Point mutations in a nanobody against an archaeal Roadblock/LAMTOR2 protein

The binder covers a patch formed by the N-terminal helix, a nearby strand and the following loop of an archaeal Roadblock/LAMTOR2 domain-containing protein. All structures and binding changes described here are computational predictions, not experimental observations.

Target: MKPENIVKIIEANVGKLAVEAIYVIDTSFKIWASKGEIKGDILGYYRKFPLATMNVGSLVHDKKSFLIKTTERTGVIVVMKEEHHTMMAAANLKNRINALSEMYKLDKIVEILEKEGKS

Starting nanobody: QVQLVESGGGSVQAGGSLRLSCAASGKTSSINFMGWFRQAPGKEREGVAALNRYDGSTYYADSVKGRFTVSLDNAKNTVYLQMNSLKPEDTALYYCAASEYNVPELDDEDFYDYWGQGTQVTVSA

Here is the predicted structure of the unmutated complex.
């Protein structure tokens, strides 16, 4: 799976028109794929959570954003355009991760990018 | 909302040079990739060059490597395409394109969200 496909899958599960930004990250908060403005303050806020040891499917959120641990080595941060949609979008994406195996392939995508030497 | 305006197109003899400019305006902070596509008469539009605004990486089609250089002026939100050693085969309508996605994809038009109207480049033998 190409890295850009995972961003589009996340968009589809959250609602493309409701999303302001998406960051696909590893446990060191390196961005492997994204959409929208890369905001250091949002990344900084989520760095305080122990992503490396969080259980897969764990969810933390703020007013307009959330972080979900997607695999043992990866997570996704989603920034919403409207605060009002954040909780429903987070619940929908979390349920998708728990129910479908498609998200567990993110580790494979990170491995492909590392082999190609591209960040 | 992002608007892209190309300039710098024109006619030149083979072996000559041109520099295209693409000024971006609007909510440009969401733009992670900027690049250039071209479409020759009767052909499909193809990717030419692109630049990742996050890490500065550049990408080129094989047909232009070593002859074309893409660059960015962040203060002006302007991407440039320096075209050297031009050939008649480079004759095309050149489009500026921009993407909110941060992935290395030169040829996939579906990853580019915004497009300019195009500027004509004509290279005479």
């Amino acid at each position: 799976m190409k890295p850009e496909n995972i961003v589009k899958i996340i968009e589809a599960n959250v609602g493309k028109l409701a999303v302001e930004a998406i960051y696909v990250i590893d446990t060191s908060f390196k961005i492997w794929a994204s959409k929208g403005e890369i905001k250091g303050d949002i990344l900084g806020y989520y760095r305080k959570f122990p992503l490396a040891t969080m259980n897969v499917g764990s969810l933390v959120h703020d007013k307009k954003s959330f972080l979900i641990k997607t695999t043992e080595r990866t997570g996704v941060i989603v920034v919403m355009k409207e605060e009002h949609h954040t909780m429903m979008a987070a619940a929908n994406l979390k349920n998708r991760i728990n129910a479908l195996s498609e998200m567990y392939k993110l580790d494979k995508i990170v491995e492909i990018l590392e082999k190609e030497g591209k960040s | 909302q992002v608007q892209l305006v190309e300039s710098g197109g024109g006619s030149v003899q083979a072996g000559g040079s041109l520099r295209l400019s693409c000024a971006a305006s609007g909510k440009t902070s969401s733009i992670n990739f900027m690049g250039w596509f071209r479409q020759a008469p009767g052909k499909e539009r193809e990717g030419v060059a692109a630049l990742n605004r996050y890490d500065g990486s550049t990408y080129y089609a094989d047909s232009v490597k070593g002859r074309f250089t893409v660059s960015l002026d962040n203060a002006k939100n302007t991407v440039y395409l320096q075209m050297n050693s031009l050939k008649p085969e480079d004759t095309a309508l050149y489009y500026c394109a921009a993407s909110e996605y941060n992935v290395p994809e030169l040829d996939d038009e579906d990853f580019y969200d915004y497009w300019g109207q195009g500027t004509q480049v004509t290279v005479s033998a």

Numbering is sequential along each chain, not by an antibody scheme. Each trial makes one mutation in the running best, initially the starting nanobody.

The first trial puts leucine in place of the binder's Asn102, a CDR3 residue that packs against target Ser34 and hydrogen-bonds to it through both backbone and side chain. Relative to the running best, the mutation is predicted to strongly disfavor complex formation. No reliable pose emerges. Leucine is similar in size but has no polar side-chain atoms, so the missing hydrogen bond is a likely cause.

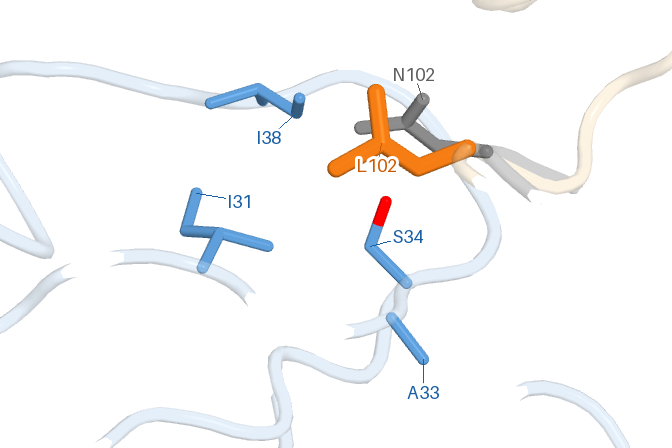
Leucine (orange) in place of the binder's Asn102 (gray), with target Ile31, Ala33, Ser34 and Ile38 (blue). These views use one predicted model apiece and draw its polar contacts as dashes; some don't hold up in repeat predictions, and the text doesn't count them.

The second trial puts aspartate in place of the same Asn102, the partner of target Ser34. The computed consequence for complex formation is a large loss, and the binder's position is uncertain. Aspartate keeps the shape of asparagine but adds a charge and cannot donate a side-chain hydrogen bond, which suggests that the neutral amide matters.

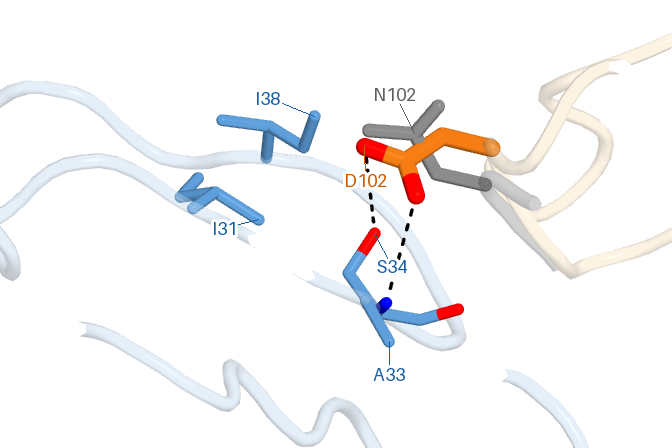
Aspartate in place of Asn102, with target Ile31, Ala33, Ser34 and Ile38.

Serine in place of Tyr101 comes next. This CDR3 tyrosine lies against target Val7, Lys8 and Glu11 on the helix and Lys35 on the strand, and hydrogen-bonds to Glu11. Built from the running best, the variant is predicted to be much the weaker binder, with no dependable pose. Serine retains a hydroxyl but is probably too short to bridge helix and strand.

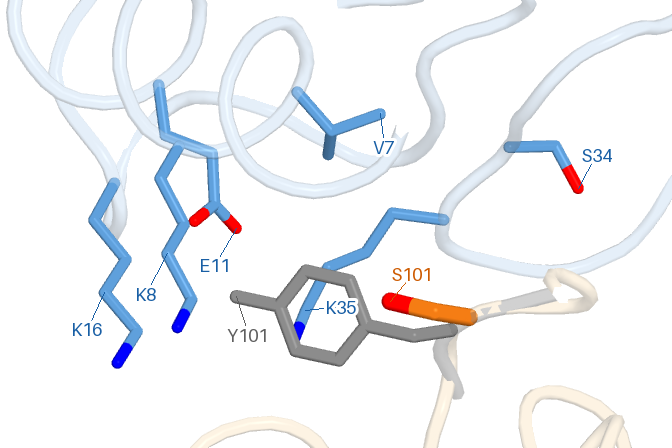
Serine in place of Tyr101, with target Val7, Lys8, Glu11 and Lys35.

The fourth trial puts isoleucine in place of Tyr101, between the target's helix and Lys35. With this mutation, the modelled binder appears to bind far less tightly and cannot be placed with confidence. Hydrophobicity alone seems insufficient, since a branched side chain lacks the reach and flat face of the ring.

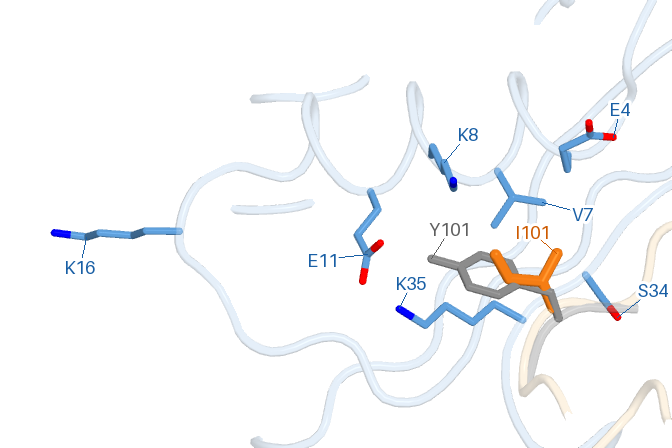
Isoleucine in place of Tyr101, with target Val7, Lys8, Glu11 and Lys35.

Arginine in place of Tyr101 alters the same contacts, including the hydrogen bond to target Glu11. By the model's reckoning, this variant is a much weaker binder than the running best, and its pose is unresolved. Arginine could in principle pair with Glu11, but it offers no aromatic ring and would bring positive charge near target Lys8 and Lys35.

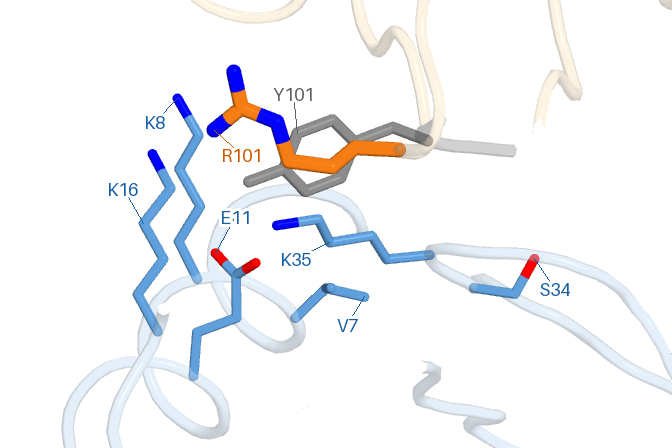
Arginine in place of Tyr101, overlaid on the running best's pose, with target Val7, Lys8, Glu11 and Lys35.

The sixth trial puts glutamate in place of Phe111, a CDR3 residue resting on Glu4 and Lys8 of the target helix. Predicted recognition of the target is far poorer than in the running best, and no trustworthy complex results. The ring presumably covers the aliphatic parts of those side chains, whereas a carboxylate gives up that packing and may repel Glu4.

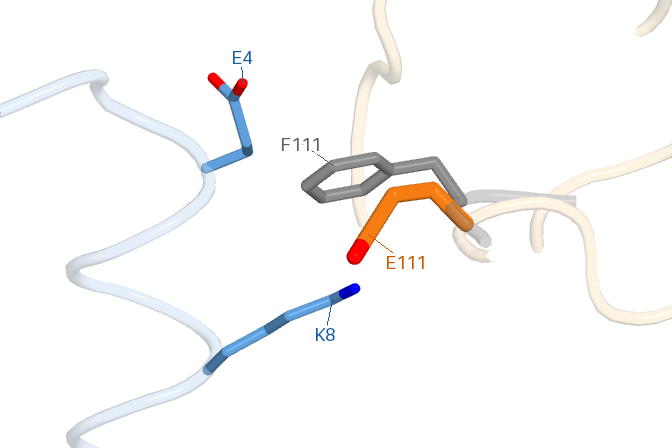
Glutamate in place of Phe111, overlaid on the running best's pose, with target Glu4 and Lys8.

Tyrosine in place of Asn102 revisits the contact with target Ser34. In the prediction, it seems to disfavor complex formation sharply, leaving the binding mode undefined. Tyrosine can hydrogen-bond, but its hydroxyl sits at the end of a bulky ring. Together with leucine and aspartate, it points to a need for a compact, neutral, polar side chain.

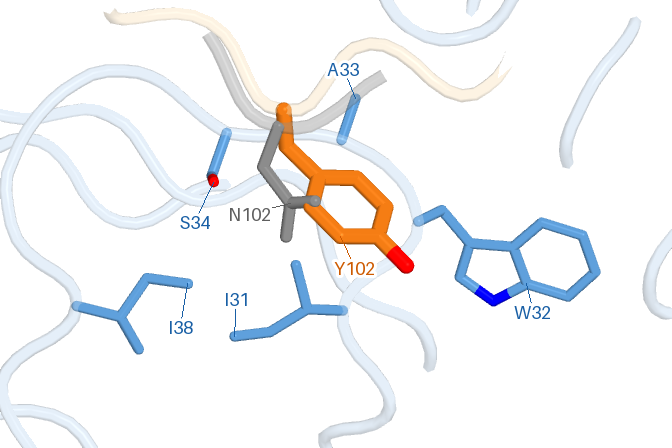
Tyrosine in place of Asn102, with target Ile31, Trp32, Ala33, Ser34 and Ile38.

The eighth trial puts alanine in place of Tyr101, removing the ring that touches target Val7, Lys8, Glu11 and Lys35. The modelled effect on complex formation is a large loss, without a credible pose. Alanine adds neither charge nor bulk, so the result suggests that the tyrosine side chain itself contributes.

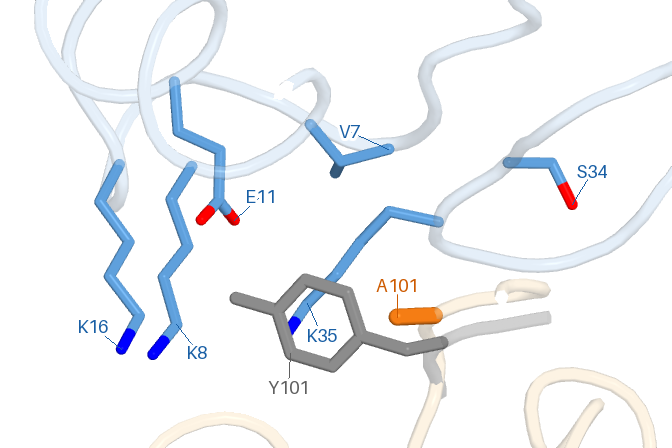
Alanine in place of Tyr101, with target Val7, Lys8, Glu11 and Lys35.

In CDR1, lysine in place of Asn32 changes a residue that hydrogen-bonds to the backbone of target Gly36. This variant of the running best is expected to be much the weaker binder, and its placement is unreliable. Lysine is probably too long to preserve that close contact, and its charge may be unwelcome near target Lys35.

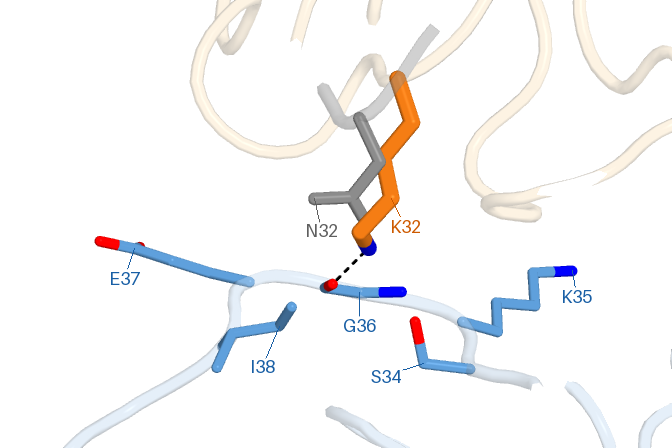
Lysine in place of Asn32, with target Lys35, Gly36, Glu37 and Ile38.

The tenth trial puts valine in place of Ser30, a CDR1 residue that only grazes target Gly36 and Glu37. With valine, the binder is predicted to bind more tightly, and the variant becomes the running best. Valine contacts the same residues just as lightly, so local packing does not explain the gain. Elsewhere, the binder's Asp108 no longer lies close to target Glu4, which may ease repulsion between like charges.

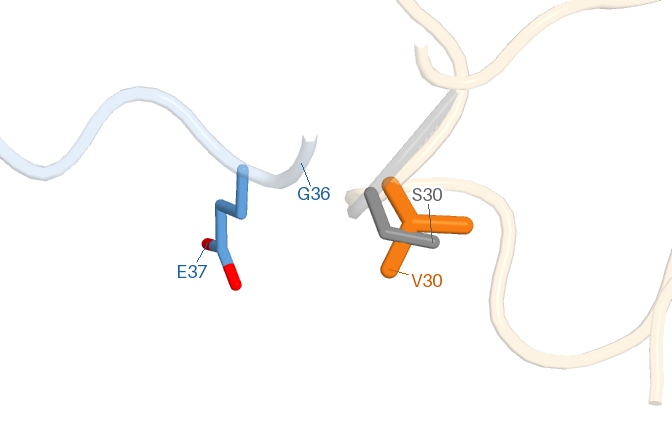
Valine in place of Ser30, with target Gly36 and Glu37.

Leucine in place of Asn102 is then tested with Val30 present, where the asparagine still hydrogen-bonds to target Ser34. The model rates this variant a far weaker binder than the running best and again finds no reliable pose. The apparent need for the amide persists in the new background.

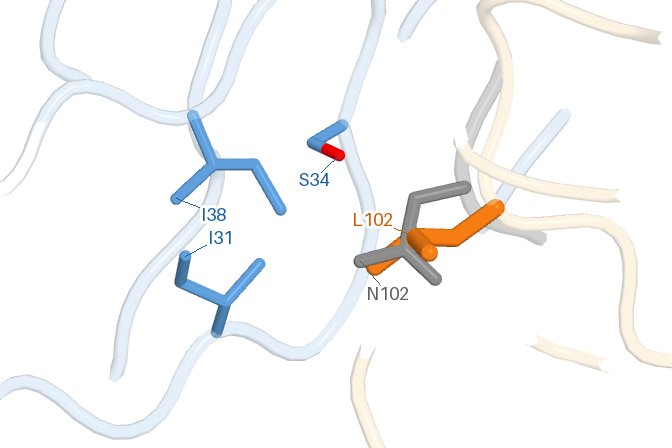
Leucine in place of Asn102 in the Val30 background, with target Ile31, Ser34 and Ile38.

The twelfth trial puts glutamate in place of Tyr101, which here packs against target Val7, Lys8 and Lys35 and hydrogen-bonds to Glu11. Computed recognition is much poorer than in the running best, and the pose is in doubt. Glutamate might attract the lysines but would also face Glu11. Since small, branched and charged replacements all fare badly, loss of the ring is the simplest shared explanation.

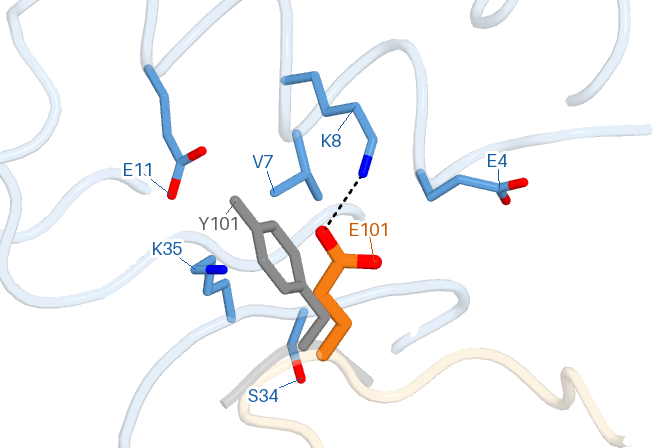
Glutamate in place of Tyr101, with target Glu4, Val7, Lys8, Glu11 and Lys35.

Arginine in place of Asn32 returns to the hydrogen bond with the backbone of target Gly36. Relative to the running best, it is predicted to disfavor complex formation heavily, and no convincing arrangement is found. Arginine has ample hydrogen-bond donors but, like lysine, is long and positive, which probably suits this close approach poorly.

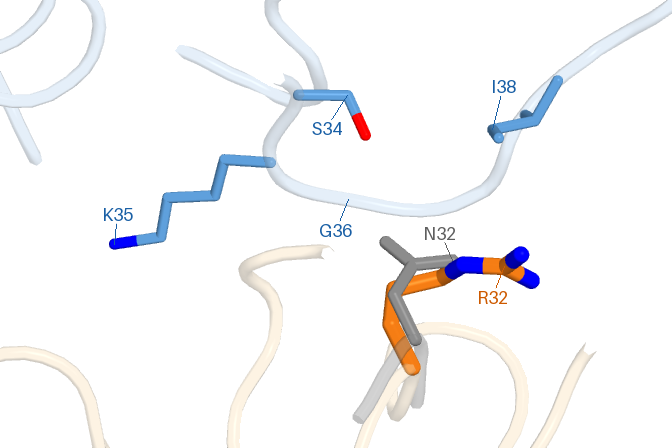
Arginine in place of Asn32, with target Ser34, Lys35, Gly36 and Ile38.

The fourteenth trial puts asparagine in place of Tyr59, a CDR2 residue with no persistent target contact. The predicted consequence for complex formation is a loss, though a less severe one. Asn59 makes no lasting contact either, while the binder's Glu105 now touches target Lys2. These contacts do not account for the decline, and Tyr59 is retained.

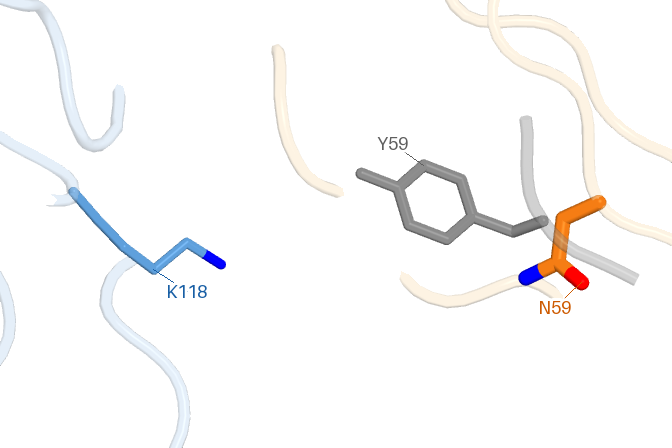
Asparagine in place of Tyr59, with target Lys118.

Tyrosine in place of Asp55 changes another CDR2 residue without a stable target contact. Built from the running best, this variant is predicted to be much the stronger binder and is carried forward. Tyr55 hydrogen-bonds to the backbone of target Ile31 and Trp32, at the start of the strand, and the binder's Asp107 gains a salt bridge with target Lys2. The longer side chain probably reaches backbone groups that aspartate cannot, and the salt bridge may add to the gain.

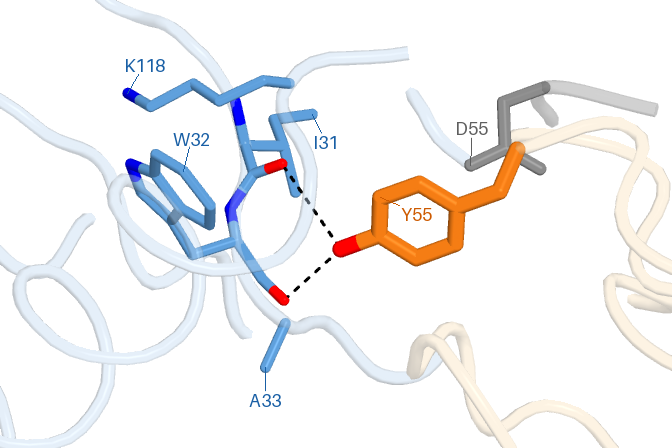
Tyrosine in place of Asp55, with target Ile31, Trp32, Ala33 and Lys118.

The best design overall carries valine in place of Ser30 and tyrosine in place of Asp55. It has a confidently modelled interface and is predicted to bind far better than the starting nanobody.

Final nanobody: QVQLVESGGGSVQAGGSLRLSCAASGKTSVINFMGWFRQAPGKEREGVAALNRYYGSTYYADSVKGRFTVSLDNAKNTVYLQMNSLKPEDTALYYCAASEYNVPELDDEDFYDYWGQGTQVTVSA

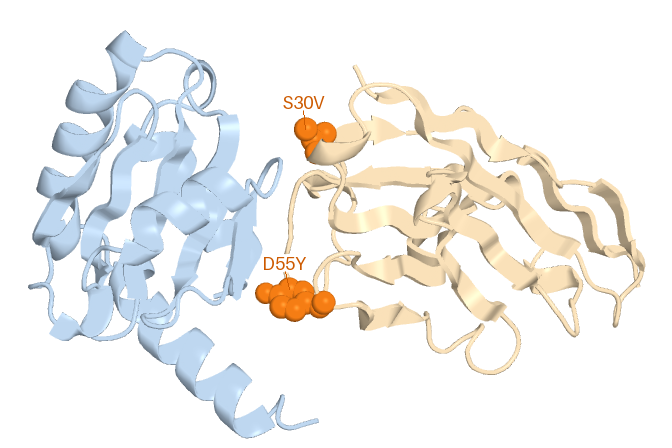
The final complex, with the target in pale blue, the binder in pale orange and the mutated side chains as orange spheres.

The predictions favor a binder that hydrogen-bonds along the target's strand and loop while laying aromatic rings on its helix. For the strand and loop, they favor compact, neutral amides at binder positions 102 and 32, facing target Ser34 and Gly36, and a tyrosine at 55 that reaches the backbone of Ile31 and Trp32. For the helix, they favor Phe111 over target Glu4 and Lys8, and Tyr101, which in the final model packs against Glu4, Val7 and Lys35 without its earlier hydrogen bond to Glu11. Valine at 30 and tyrosine at 59 are preferred for less clear reasons. Supporting contacts, not tested by mutation, include the binder's Ser29 with target Glu37, the backbone of Glu100 with Gly36, and Asp107 with Lys2.

The predictions argue against non-aromatic residues at 101, glutamate at 111, nonpolar, acidic or bulky residues at 102, and long basic residues at 32. Although this surface is rich in lysine and glutamate, every charge introduced at an existing contact is predicted to weaken binding.